# Mutating a nanobody against an ester cyclase

The target is an ester cyclase from Pseudomonadota: MPTLQDVYLACLDCLNRQAFDELGTFVDDTVEHNGRPFGLSGYRDMLVNDFADIPDLRFEADILVSDANRIAARLSFDCTPKAAFMGLPVNGRKVQFCEHVFYEFGHNKIRRVWSVIDKAAIEHPLG

The starting nanobody, numbered sequentially along its chain, is: QVQLVESGGGLVQPGRSLRLSCAASGYSFIILRMAWYRQAPGKQRELVASITILGRTKYADSVKGRFTISRDNGKNTVYLQMNSLKPEDTAVYYCNVDDYDYWGQGTQVTVSS

All structures and binding effects described here, however plausible, are computed rather than measured.

## I30H

With I30H in CDR1, predicted binding is reduced. The original Ile30 rests against the target's helical residues Gln5 and Leu9, whereas the histidine variant cannot be placed reliably. A polar ring may replace that nonpolar contact poorly in this setting. The starting design remains the running best.

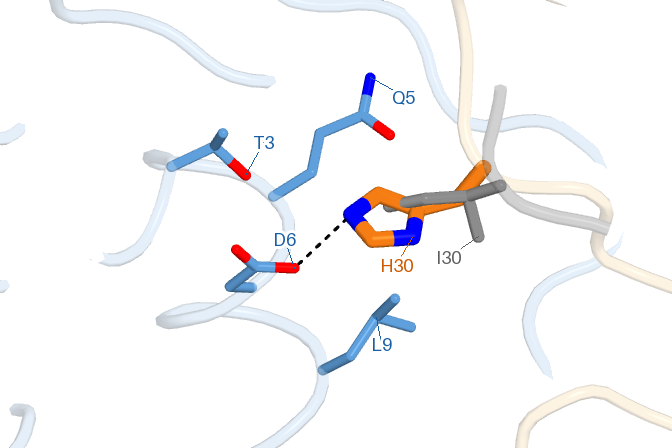
I30H near the target's Gln5, Asp6 and Leu9, with the old side chain gray, the new one orange and target residues blue. Dashes in these pictures mark polar contacts in a single prediction; the discussion ignores those that don't recur across predictions.

## I53Y and L54N

Together, the CDR2 mutations I53Y and L54N are predicted to be harmful. Ile53 normally touches the target's Leu9, and Leu54 lies against its Leu12, Asp13 and Glu60. The variant has no dependable pose, so either the bulk of tyrosine or the polarity of asparagine could be responsible.

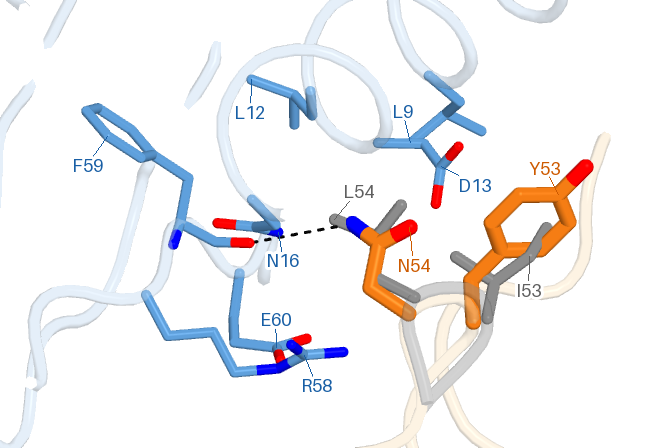
I53Y and L54N beside the target's Leu9, Leu12, Asp13 and Glu60.

## I30V, L32D and L54V

The modelled interaction gets weaker with I30V, L32D and L54V, and the arrangement of the complex becomes uncertain. Leu32 in CDR1 ordinarily covers the target's strand from Ala61 to Leu64. Aspartate would bring negative charge near the target's Asp62, while both valines shorten contacting side chains. These effects cannot be separated.

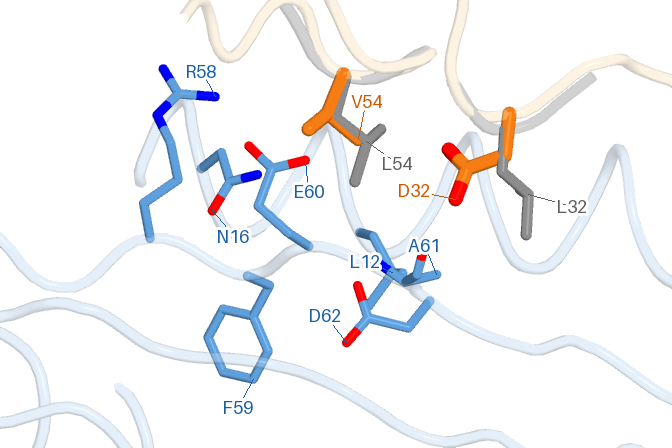
L32D and L54V, laid onto the earlier design's pose, near the target's Leu12, Glu60, Ala61 and Asp62.

## I30H, T52Y and I53L

Combining I30H, T52Y and I53L leaves predicted binding essentially unchanged. His30 hydrogen-bonds to the target's Asp6, and both it and Leu53 touch Leu9. In CDR2, Tyr52 gives up threonine's hydrogen bond to the target's Glu60 but lies against Glu60 and Asp62. The backbones of the binder's Leu54 and Gly55 gain bonds to Glu60, and its Arg56 gains one to the backbone of Arg58. The new contacts bring no net advantage, and the starting design stays.

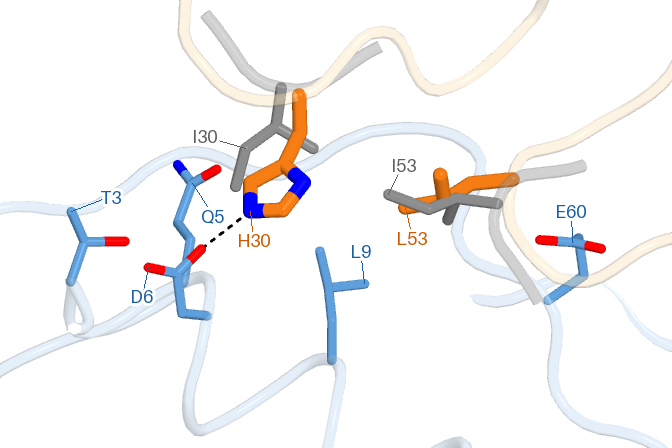
I30H and I53L with the target's Gln5, Asp6, Leu9 and Glu60.

## I30H, R33K and T52Y

Predicted binding is improved by I30H, R33K and T52Y. His30 keeps isoleucine's contacts with the target's Gln5 and Leu9 and adds a hydrogen bond to Asp6. Tyr52 rests on the target's Glu60, and the bonds from the binder's residues 54 to 56 seen in the previous variant reappear. Position 33 in CDR1 makes no lasting contact as either arginine or lysine.

No single mutation can take the credit. Since I30H alone is unfavorable, its effect seems to depend on its companions. All three mutations enter the new running best.

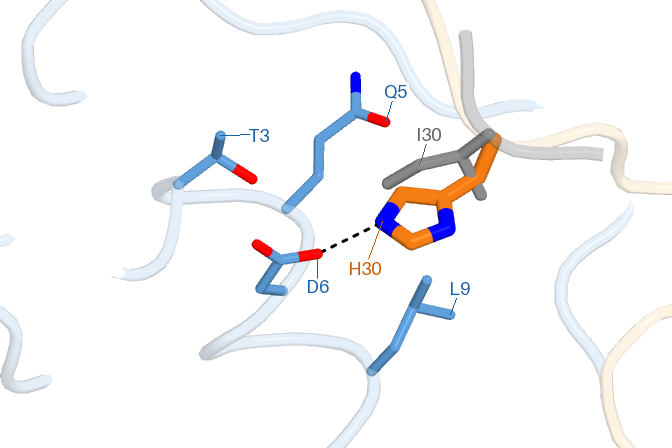
I30H alongside the target's Gln5, Asp6 and Leu9.

## L54F

On its own, L54F is predicted to be helpful. Phe54 retains leucine's contacts with the target's Leu12 and Glu60, including the backbone hydrogen bond to Glu60, and extends to Leu9 and Asp13. The broad ring probably fills the space between helix and strand more fully.

Nearby, Tyr52 gains a hydrogen bond to the target's Asp62 and Arg56 settles against Asp78, although His30 and Ile53 lose their packing on Gln5 and Leu9, respectively. Phe54 is carried forward.

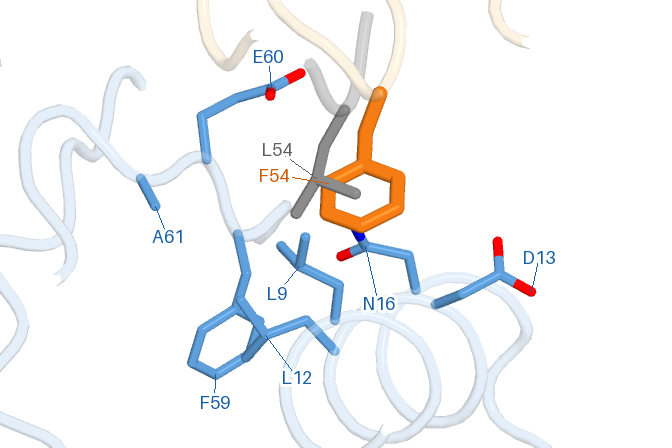
L54F among the target's Leu9, Leu12, Asp13 and Glu60.

## F29H and L32Q

The CDR1 pair F29H and L32Q sharply reduces predicted binding, and no reliable pose emerges. Phe29 only grazes the target's Gln5, whereas Leu32 spans Ala61 to Leu64. A polar amide on that largely nonpolar stretch is the likelier cause, though Phe29 could matter for the loop's shape.

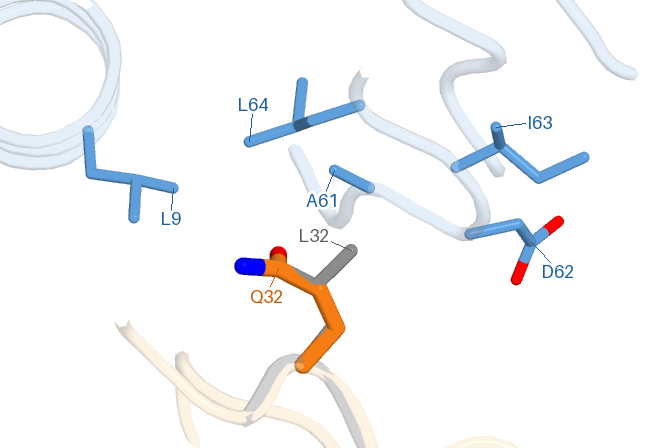
L32Q, laid onto the earlier design's pose, beside the target's Leu9 and Ala61 to Leu64.

## R56K

R56K in CDR2 makes the modelled interaction much weaker. Lys56 still touches the target's Glu60 and hydrogen-bonds to Glu60 and Ser76. However, it loses arginine's bonds to the backbones of Arg58 and Ser76, along with its packing against Phe77 and Asp78. Positive charge alone appears insufficient: arginine's flat guanidinium group can donate hydrogen bonds over a wider span than lysine's compact amine.

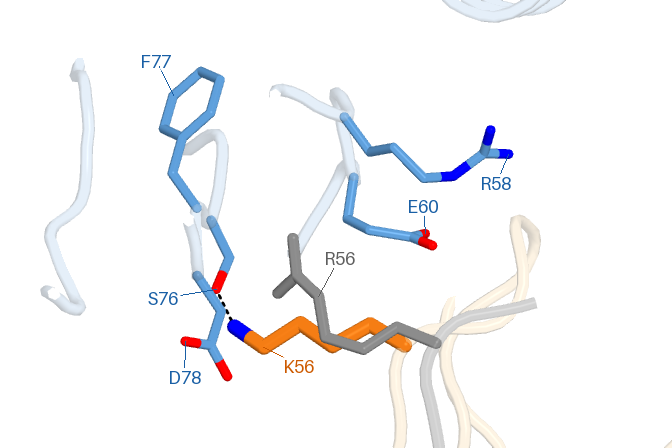
R56K with the target's Arg58, Glu60, Ser76, Phe77 and Asp78.

## Y52N and R56Y

Introducing Y52N with R56Y is predicted to be very harmful. The variant's position on the target is unresolved. Asparagine is probably too short to reproduce the contacts of Tyr52 with the target's Glu60 and Asp62, and tyrosine at 56 lacks arginine's charge and multiple donors. Either loss could be enough.

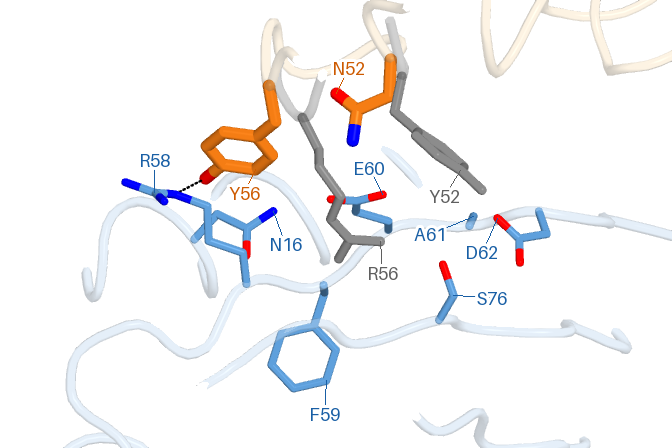
Y52N and R56Y near the target's Arg58, Glu60, Asp62 and Ser76.

## Y52D

Predicted binding is greatly reduced by Y52D alone, with no trustworthy pose remaining. Tyr52 lays its ring against the target's Glu60 and Asp62 and hydrogen-bonds to the latter. Aspartate removes the ring and would put a negative charge beside these acidic residues, so lost packing and repulsion plausibly act together.

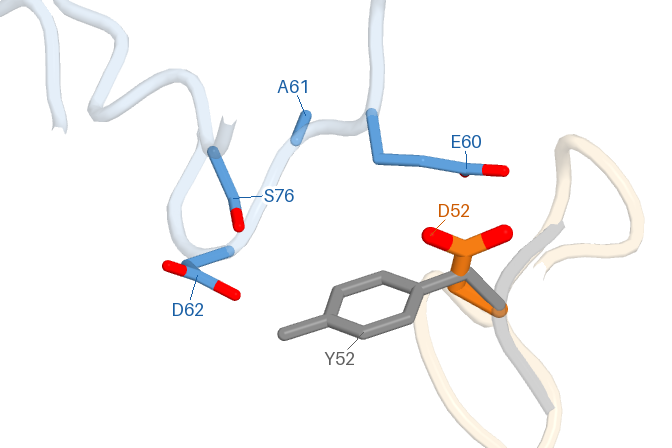
Y52D, laid onto the earlier design's pose, beside the target's Glu60, Asp62 and Ser76.

## L32H and I53W

With L32H and I53W, the modelled interaction gets far weaker and its geometry is uncertain. Histidine puts a polar ring where Leu32 meets the target's Ala61 to Leu64. Ile53 contributes a backbone hydrogen bond to the target's Glu60, which a bulky tryptophan might disturb by shifting the loop. Neither explanation is tested separately.

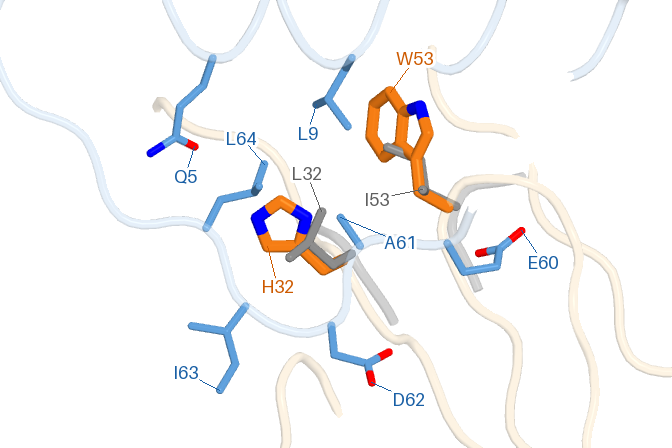
L32H and I53W near the target's Leu9, Glu60 and Ala61 to Leu64.

## I53L and D98N

The combination of I53L and D98N improves predicted binding. Leu53 preserves the backbone hydrogen bond to the target's Glu60 and restores contact with Leu9. The binder's Leu32 also reaches Leu9, as Phe54 loses touch with it, and His30 now packs against and hydrogen-bonds to Gln5.

Position 98 in CDR3 has no persistent target contact before or after. Leucine's different branching may fit the helix better, but removing a negative charge could also help against this acidic surface. Both mutations join the running best.

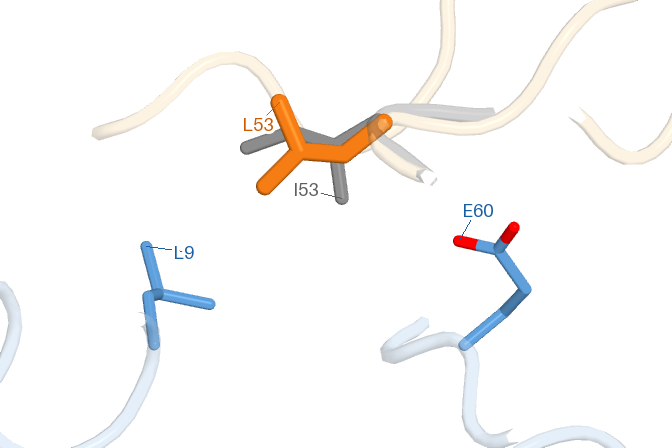
I53L beside the target's Leu9 and Glu60.

## L53M, F54I and G55W

L53M, F54I and G55W together are predicted to be strongly harmful, and the variant cannot be positioned with confidence. Each original residue hydrogen-bonds to the target's Glu60 through its backbone. Glycine permits turns that other residues adopt poorly, so tryptophan may distort this segment. The loss of the Phe54 ring and the change at 53 may also contribute.

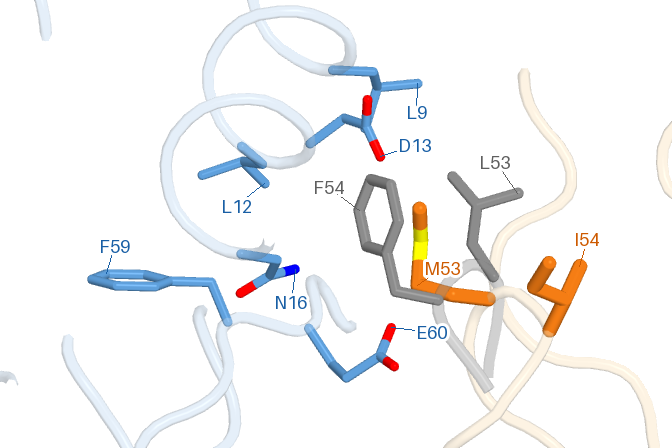
L53M and F54I, laid onto the earlier design's pose, near the target's Leu9, Leu12, Asp13 and Glu60.

## L32N

L32N causes a large reduction in predicted binding. Leu32 touches the target's Leu9, Ala61, Asp62, Ile63 and Leu64, whereas Asn32 keeps only Ala61. This single mutation suggests that the position needs a nonpolar side chain bridging helix and strand. That reading also fits the earlier variants containing aspartate, glutamine or histidine here.

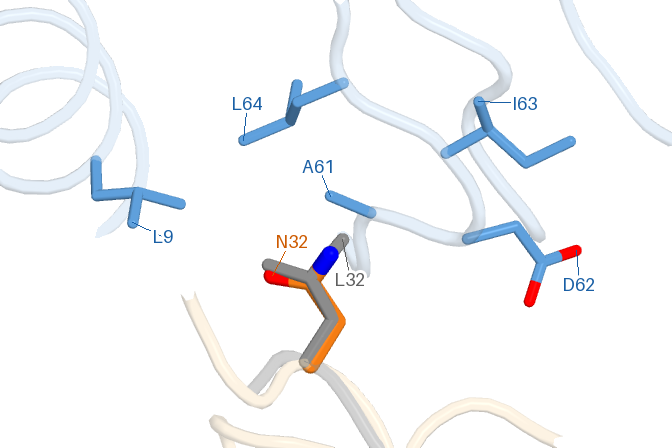
L32N with the target's Leu9 and Ala61 to Leu64.

## F54L

When F54L restores the original leucine, the modelled interaction gets weaker. Leu54 touches the same target residues as phenylalanine, namely Leu12, Asp13 and Glu60, but neighboring Leu53 loses its backbone hydrogen bond to Glu60. The ring may therefore help seat the loop as well as fill space. Phe54 stays.

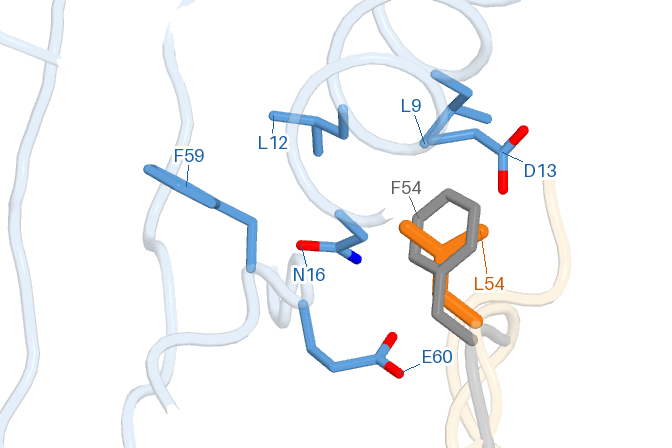
F54L among the target's Leu9, Leu12, Asp13 and Glu60.

## H30N

H30N is predicted to be harmless, though it offers no advantage. Asn30 keeps the hydrogen bond to the target's Gln5 and the contact with Leu9, but loses the bond to Asp6 and the packing on Gln5. The binder's Tyr52 also loses touch with the target's Ser76. These contacts thus seem dispensable here. The running best retains His30.

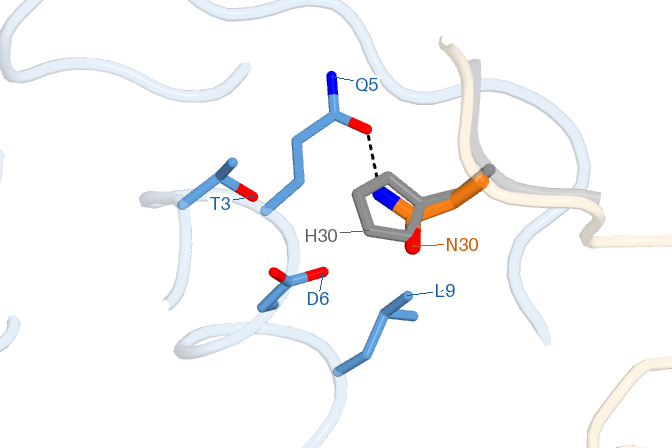
H30N alongside the target's Gln5, Asp6 and Leu9.

## F54W and R56Q

Predicted binding is much reduced with F54W and R56Q, which yield no settled pose. Tryptophan may be too large for the space Phe54 occupies by the target's Leu12 and Asp13. However, glutamine lacks the reach and charge of Arg56, which even lysine replaces poorly, so this variant says little about tryptophan itself.

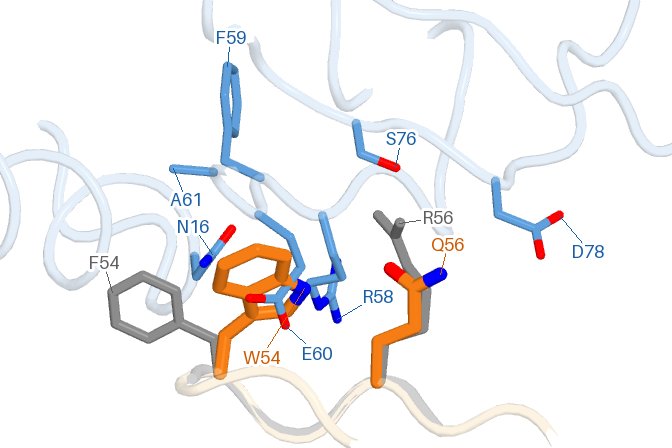
F54W and R56Q, laid onto the earlier design's pose, near the target's Arg58, Glu60, Ser76 and Asp78.

## H30D, Y52S and L53R

The modelled interaction gets far weaker with H30D, Y52S and L53R, and the pose is again uncertain. Asp30 would sit near the target's like-charged Asp6, Ser52 lacks the ring that covers Glu60 and Asp62, and Arg53 would bring charge to the nonpolar Leu9. Any of these could contribute.

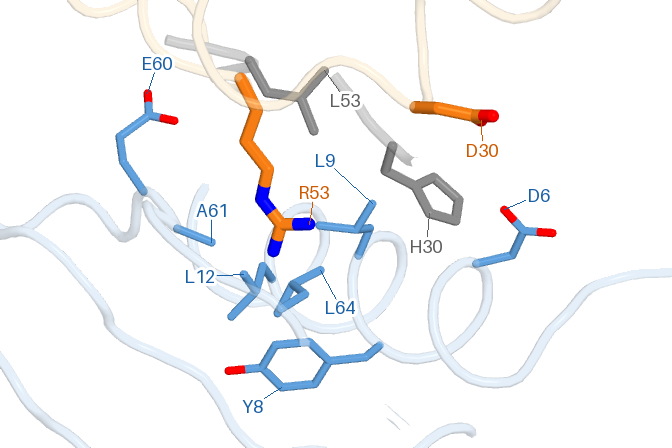
H30D and L53R, laid onto the earlier design's pose, near the target's Asp6, Leu9 and Leu12.

## What the target wants from a binder

The best design overall carries I30H, R33K, T52Y, I53L, L54F and D98N. It has a confidently modelled interface, and its predicted binding is greatly improved over the start.

Its sequence is: QVQLVESGGGLVQPGRSLRLSCAASGYSFHILKMAWYRQAPGKQRELVASIYLFGRTKYADSVKGRFTISRDNGKNTVYLQMNSLKPEDTAVYYCNVNDYDYWGQGTQVTVSS

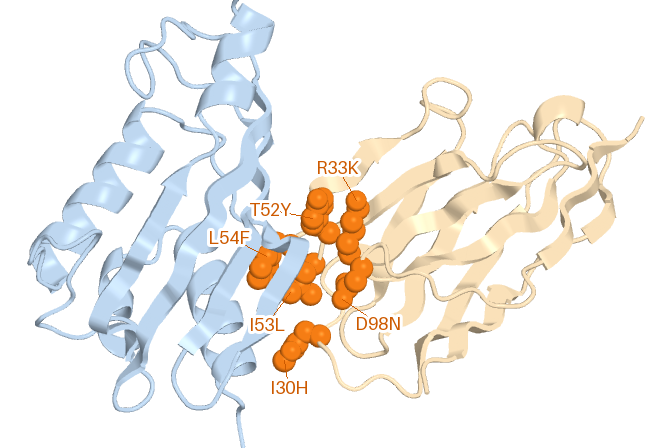
The final complex, with the target pale blue, the binder pale orange and side chains that differ from the start as orange spheres.

The predictions favor an interface carried by CDR1 and CDR2. Nonpolar side chains suit the region where the target's helix meets its strand: Leu32 across Leu9 and Ala61 to Leu64, Leu53 against Leu9, and Phe54 against Leu12, Asp13 and Glu60. Along the strands, the models favor Tyr52 over the target's Glu60 and Asp62, and Arg56 reaching its Arg58 backbone and Ser76 to Asp78. Binder residues 53 to 56, including Gly55, present their backbone to Glu60.

Position 30 accepts histidine or asparagine once the rest of this interface is in place. Lys33 and Asn98 make no steady contact, and their separate value is unknown.

The clearest predicted penalties come from a small polar residue at 32, a negative charge at 52, lysine in place of Arg56 and, less severely, leucine in place of Phe54. Bulky aromatics at 53 or 55 also warrant caution, although they appear only alongside other mutations.